Q: What are the target and the starting binder?

A: The target is a DUF309 domain-containing protein from Uabimicrobium amorphum: MSNLPICSNMPRLIPERPFPPYRYVNGLNPHPIKDPRGHSYGSQEPMYSQEYLDPDNWQQNKDYLYGIDLYHHGYFWESHEAWEGLWNAYGRETIPGKFMQGLIQNAAAQIKLHKKQLSGVCSLSKKSWANLTVVSDCLQRNDRNNFMGISITELFSEMKRCYKPFWNGTPNFSNVVIPILRIHNP

The binder is a 94-residue minibinder: MDEFERLLEEARRKASDRREAKRIIDRLFDYARRRGLLRDYAKVYALEYELFGDRAAYEKARNYAESYKKATRMSEEEFRRLLDEIFERARRRR

In silico complex, binder last:
């Protein structure tokens, strides 16, 4: 049995959406979209309205919140996929785009951590940090700390706790607790 | 002309009234936040440099332009052109 570093006791944000039947790991399961046996084979790319994409309307963004549920329960590839549509819709040149990219890269770093791929853990976590720093800088100019319900300073603290041993060259791949994406409801 | 562009020009017209120009700049940053565009942040910081000679604002404007460059994967030539566009009025007065 895999000892995934997950937070399975986290309350679901979108409890009505069931999880996929398996957590995708390259080389261990069918590719969810490309393989006819995959749990998401034949799925269509979503289309989003501007109202749905509005970062201030994040509480109604079910794909965003479902991605958080997936992430907390160890569905790291699936959380990456749930957020990728949003990332594409926001665009790379936007603050929400930078935020989504940061979350996607953090989930990807956890995939590398599960595979014990030190170089990938370091690279992706640092890229995630850099993108979230842009978000943090924008928030600080407007005296804000939260973006789409997430405290950026709290997320940096969680990422530092998780990744600092890897950055410092003293990694322990056992019993790693993922960076928590805690939602703060207004 | 959209509200963001209108506010940019209003801040320029009010430059001799430093308190009012700074209030308009605060509104511009709120617009930049709501629209979420990296390029808009670069423009507003460049305006602060243009109006007040704020060297820290100059560095911030360049930093946001760099983030935009990376996000759009533009060439060094395109980036130089972007910087020229963003700092056009400050450059004419400097």
């Amino acid at each position: 049995m895999s000892n995934l570093p997950i937070c399975s006791n986290m309350p679901r944000l979108i409890p009505e959406r069931p999880f996929p039947p398996y957590r995708y790991v390259n080389g261990l399961n069918p590719h969810p979209i490309k393989d006819p046996r995959g749990h998401s084979y034949g799925s269509q790319e979503p289309m989003y309205s501007q109202e749905y994409l509005d970062p201030d309307n994040w509480q109604q963004n079910k794909d965003y919140l479902y991605g958080i549920d997936l992430y907390h329960h160890g569905y790291f590839w699936e959380s990456h996929e749930a957020w990728e549509g949003l990332w594409n819709a926001y665009g790379r040149e936007t603050i929400p785009g930078k935020f989504m990219q940061g979350l996607i890269q953090n989930a990807a770093a956890q995939i590398k951590l599960h595979k014990k791929q030190l170089s990938g853990v370091c690279s992706l976590s640092k890229k995630s940090w850099a993108n979230l720093t842009v978000v943090s800088d924008c928030l600080q100019r407007n005296d804000r700390n939260n973006f789409m319900g997430i405290s950026i300073t709290e997320l940096f603290s969680e990422m530092k706790r998780c990744y600092k041993p890897f950055w410092n060259g003293t990694p322990n791949f056992s019993n790693v607790v993922i960076p928590i994406l805690r939602i703060h409801n207004p | 002309m959209d509200e963001f562009e209108r506010l940019l020009e209003e801040a320029r017209r009010k430059a001799s009234d430093r308190r009012e120009a700074k209030r308009i700049i605060d509104r511009l940053f709120d617009y930049a936040r709501r629209r979420g565009l990296l390029r808009d942040y670069a423009k507003v910081y460049a305006l602060e440099y243009e109006l007040f000679g704020d060297r820290a604002a100059y560095e911030k404007a360049r930093n946001y332009a760099e983030s935009y460059k990376k996000a759009t994967r533009m060439s060094e030539e395109e980036f130089r052109r972007l910087l020229d566009e963003i700092f056009e009025r400050a450059r004419r007065r400097r």

All structures and outcomes here are computed, and none comes from an assay.

Q: Where does the binder sit?

A: Its second, third and fourth helices cover target residues R92 to K98 and V134 to R144. Binder D26 forms a salt bridge with target R141, and the backbones of binder G36 and L38 hydrogen-bond to those of target I95 and E93.

Q: What do R to F at position 33 and Y to F at 64 do?

A: R33, in helix 2, pairs with target D56 and touches N142, but lies near the like-charged R144. Y64, in helix 4, hydrogen-bonds to the target's C138 backbone. Predicted affinity rises sharply, making this the parent sequence. F33 contacts target L139, N142, R144 and F147, while F64 rests on D137 and C138. Covering a hydrophobic patch and removing repulsion may explain it, though neither mutation is isolated.

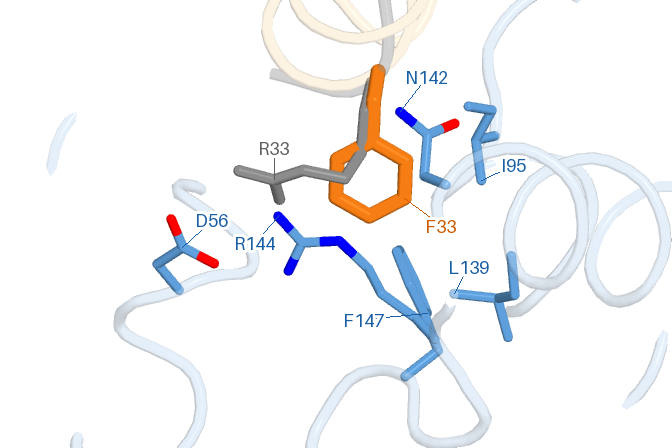
R33F near target D56, L139, R144 and F147, with the old side chain gray, the new one orange and target residues blue. Each close-up shows one of several predicted models, with close polar atoms joined by dashes; the discussion ignores those that don't recur across predictions.

Q: And L to E at position 38?

A: L38, in helix 3, lies against target E93, T94 and K98. The design is strongly disfavored by the calculation. E38 gains a salt bridge to K98 but loses the backbone bond to E93, whose negative charge may repel it.

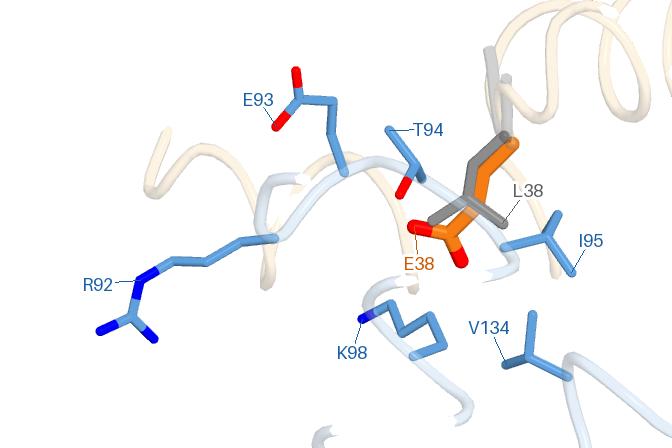
L38E beside target E93, T94 and K98.

Q: What about L to I at position 37 with L to K at 38?

A: Loop residue L37 only grazes target E93 and T94, where L38 is anchored. The pair is predicted to bind far worse. No reliable placement emerges, so the cause is uncertain, but charge at 38 is again a suspect.

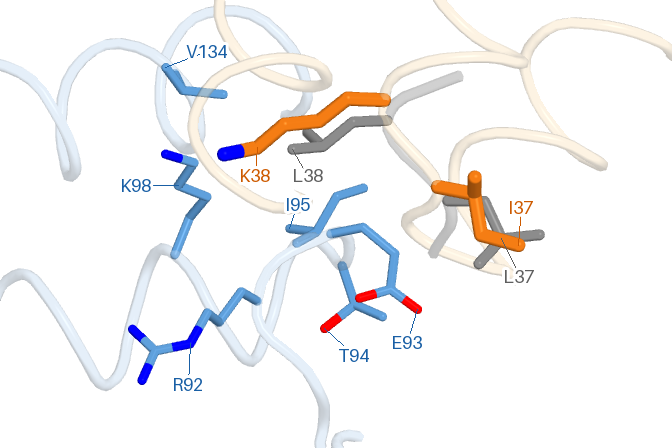
L38K and L37I, overlaid on the parent's pose, near target E93, T94 and K98.

Q: Next, F to W at position 29 with L to D at 38?

A: F29, in helix 2, rests on target R141 and makes a backbone hydrogen bond to N142; L38 still meets E93 and K98. The design badly underperforms in silico, with no dependable binding arrangement. Either tryptophan's bulk or aspartate's charge could be responsible.

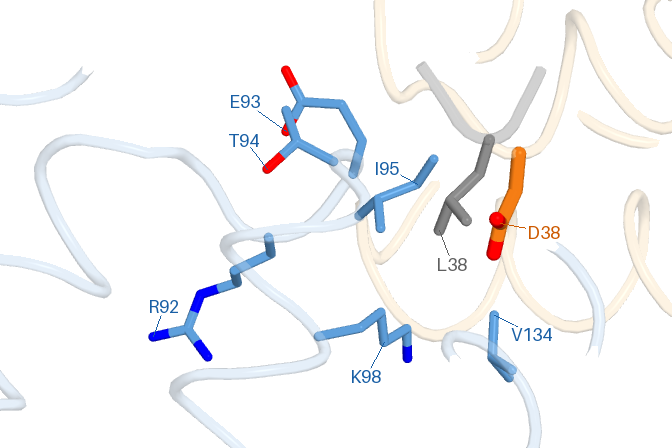
L38D, superimposed on the parent's pose, near target E93 and K98.

Q: How does N to Y at position 63 fare?

A: N63, in helix 4, has no lasting contact with the target. The mutation is expected to help and joins the parent sequence. Y63 lies against target D137 and hydrogen-bonds to it, probably because the longer side chain spans the gap.

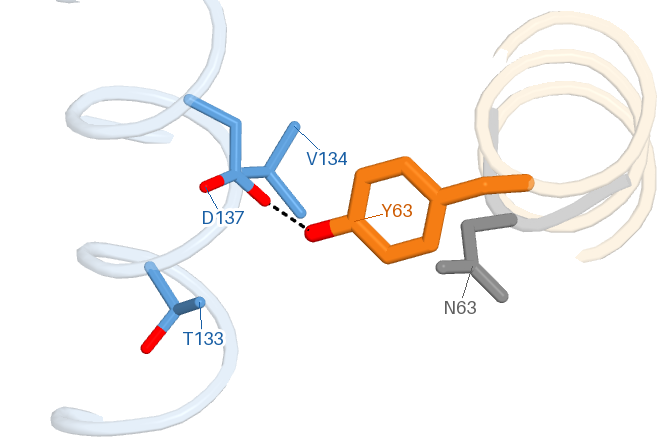
N63Y near target T133, V134 and D137.

Q: And Y to F at position 41?

A: Y41, in helix 3, touches target I95 and C138 and hydrogen-bonds to N142. Predicted affinity is essentially unchanged, so Y41 stays. F41 keeps the packing without the hydrogen bond, suggesting the ring matters more than the hydroxyl.

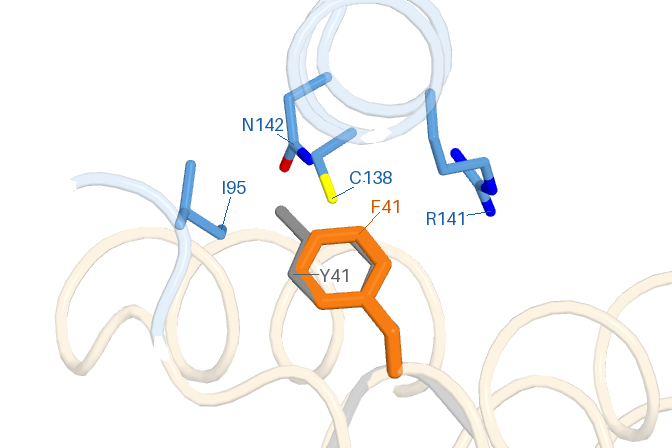
Y41F among target I95, C138 and N142.

Q: What of D to E at position 30 with F to M at 33?

A: D30, in helix 2, hydrogen-bonds to target N142, and F33 covers the L139 and F147 patch. The calculation shows no real preference, and the parent stands. E30 adds a salt bridge to R144, while M33 touches C138, L139 and N142 but misses F147. Methionine may suffice, or the changes may cancel.

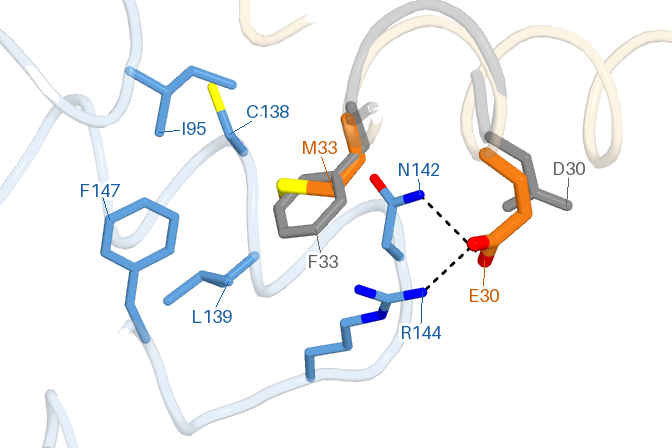
F33M and D30E near target L139, N142, R144 and F147.

Q: What does K to Y at position 14 do?

A: K14, in helix 1, makes no consistent target contact. The design performs about equally in silico and is not kept. Y14 is likewise out of reach, which probably explains it.

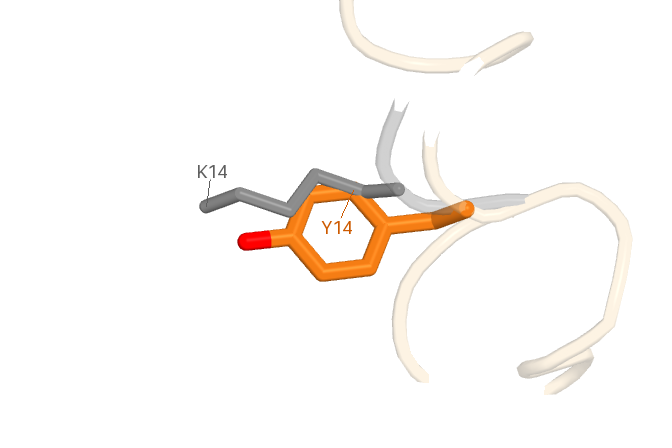
K14Y, with no target residue near enough to draw.

Q: And L to Y at position 38 with Y back to N at 63?

A: L38 contacts target E93 and K98, and Y63 holds D137. Predicted binding stays level, and neither is adopted. Y38 hydrogen-bonds to the target's R92 backbone and spreads over E93, T94, I95, K98 and V134, perhaps compensating for N63 letting go of D137.

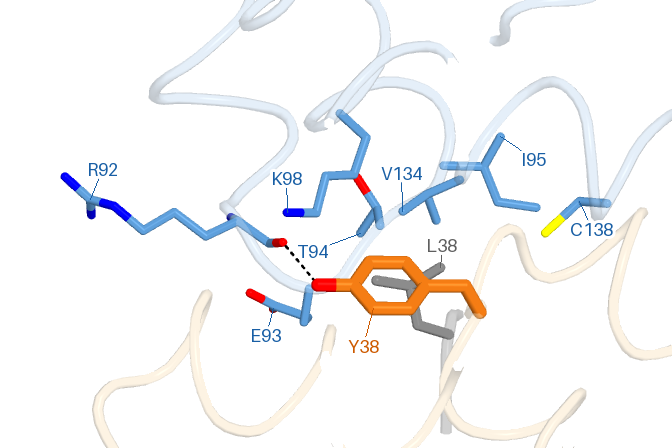
L38Y near target R92, E93, I95, K98 and V134.

Q: What about L to F at position 38 alone?

A: It replaces the same leucine against target E93 and K98. The mutation is expected neither to help nor to hurt, so L38 remains. F38 touches E93, T94, K98 and V134 without the backbone bond. The position seems to accept large, uncharged side chains.

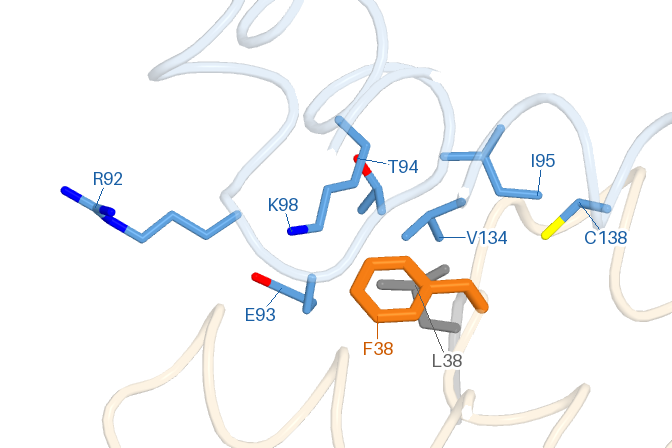
L38F beside target E93, T94, K98 and V134.

Q: How about E to N at position 48 with F to Q at 64?

A: E48, in helix 3, just brushes target R141, while F64 covers V134, D137 and C138. Predicted affinity falls steeply, and the binder finds no convincing position. Losing the ring's nonpolar surface is a plausible cause, as is losing the charge near R141.

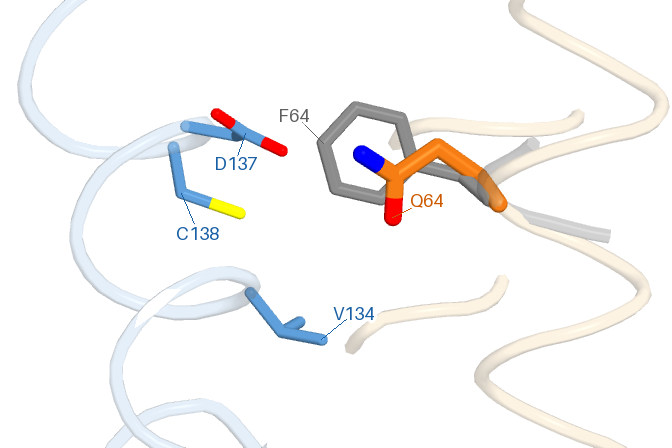
F64Q near target V134, D137 and C138.

Q: And S to G at position 16 with S to V at 67?

A: Loop residue S16 has no regular target contact, and S67, in helix 4, scarcely reaches target V134. The design is favored by the calculation and becomes the parent sequence. V67 settles against V134, and binder E48 gains a salt bridge to R141. G16 remains unengaged, so hydrophobic packing by valine is the likelier, though unproven, explanation.

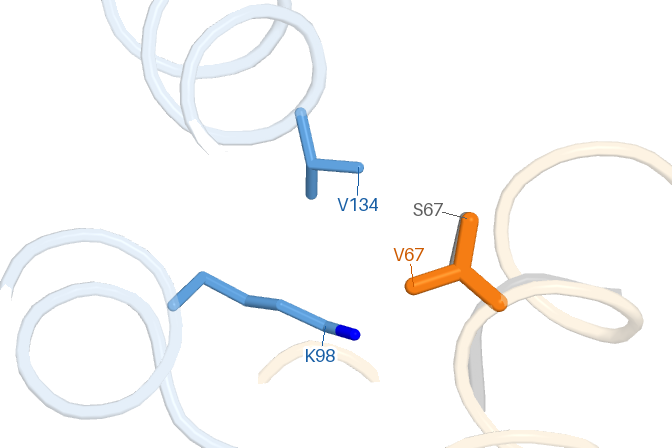
S67V near target K98 and V134.

Q: What follows from D to L at position 30 with F to L at 64?

A: D30 now hardly meets target N142, and F64 lies on D137 and C138. The design is predicted to bind much worse. L30 remains marginal and L64 touches only C138. Binder D26 loses its R141 salt bridge and Y63 its packing on D137. The ring at 64 may support this region, although L30 could share the blame.

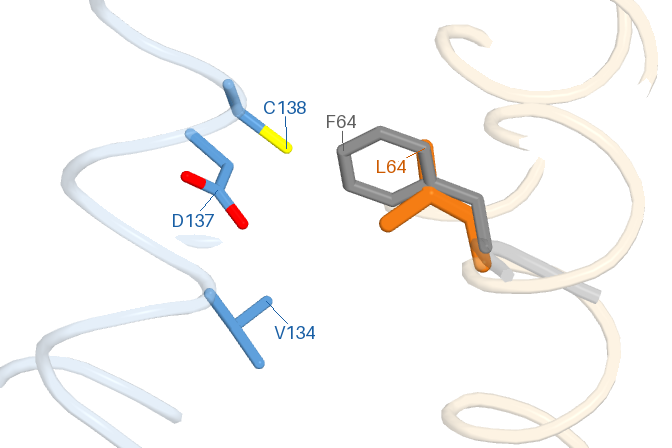
F64L near target V134, D137 and C138.

Q: And F to K at position 33?

A: F33 contacts target I95, L139, N142, R144 and F147. The mutation is expected to hurt greatly. K33 pairs with D56 but sits near R144, as the original arginine does, and binder F29 and Y41 lose their hydrogen bonds to N142. A salt bridge apparently cannot replace the hydrophobic packing.

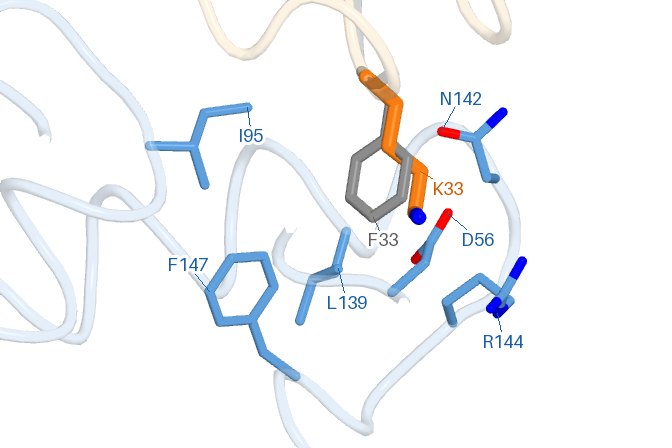
F33K among target D56, L139, R144 and F147.

Q: What about F to L at position 29 with L to F at 38?

A: F29 engages target R141 and N142; L38 meets E93, T94, K98 and V134. Predicted affinity drops heavily. L29 still touches R141 but loses the N142 bond, while F38 adds I95 and C138 but loses the E93 backbone bond. Since F38 alone is neutral in an earlier parent, suspicion falls on L29.

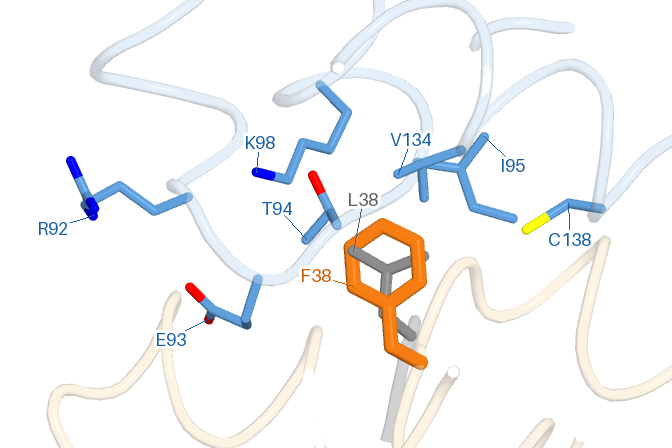
L38F near target E93, I95, K98, V134 and C138.

Q: Which design comes out best?

A: The one carrying G16, F33, Y63, F64 and V67, which is predicted to bind far better than the start: MDEFERLLEEARRKAGDRREAKRIIDRLFDYAFRRGLLRDYAKVYALEYELFGDRAAYEKARYFAEVYKKATRMSEEEFRRLLDEIFERARRRR

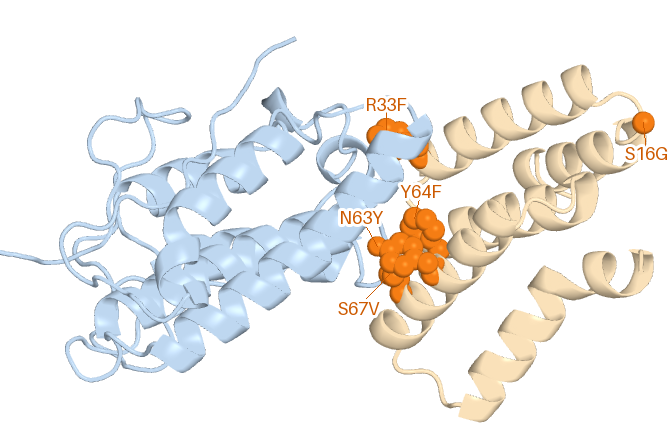
The final complex, with the target pale blue, the binder pale orange and changed side chains as orange spheres.

Q: What does this target want from a binder?

A: The predictions favor a hydrophobic residue at binder position 33 over target L139 and F147, tyrosine at 63 reaching D137, and a large, uncharged residue at 38 beside E93 and K98. Aromatic rings at 29, 41 and 64 appear to suit the surface around R141 and C138, and valine at 67 fits V134. The best model also holds target R141 between binder D26 and E48. The calculations argue against positive charge at 33, charge of either sign at 38 and, less certainly because those mutations come in pairs, replacing phenylalanine at 29 or 64.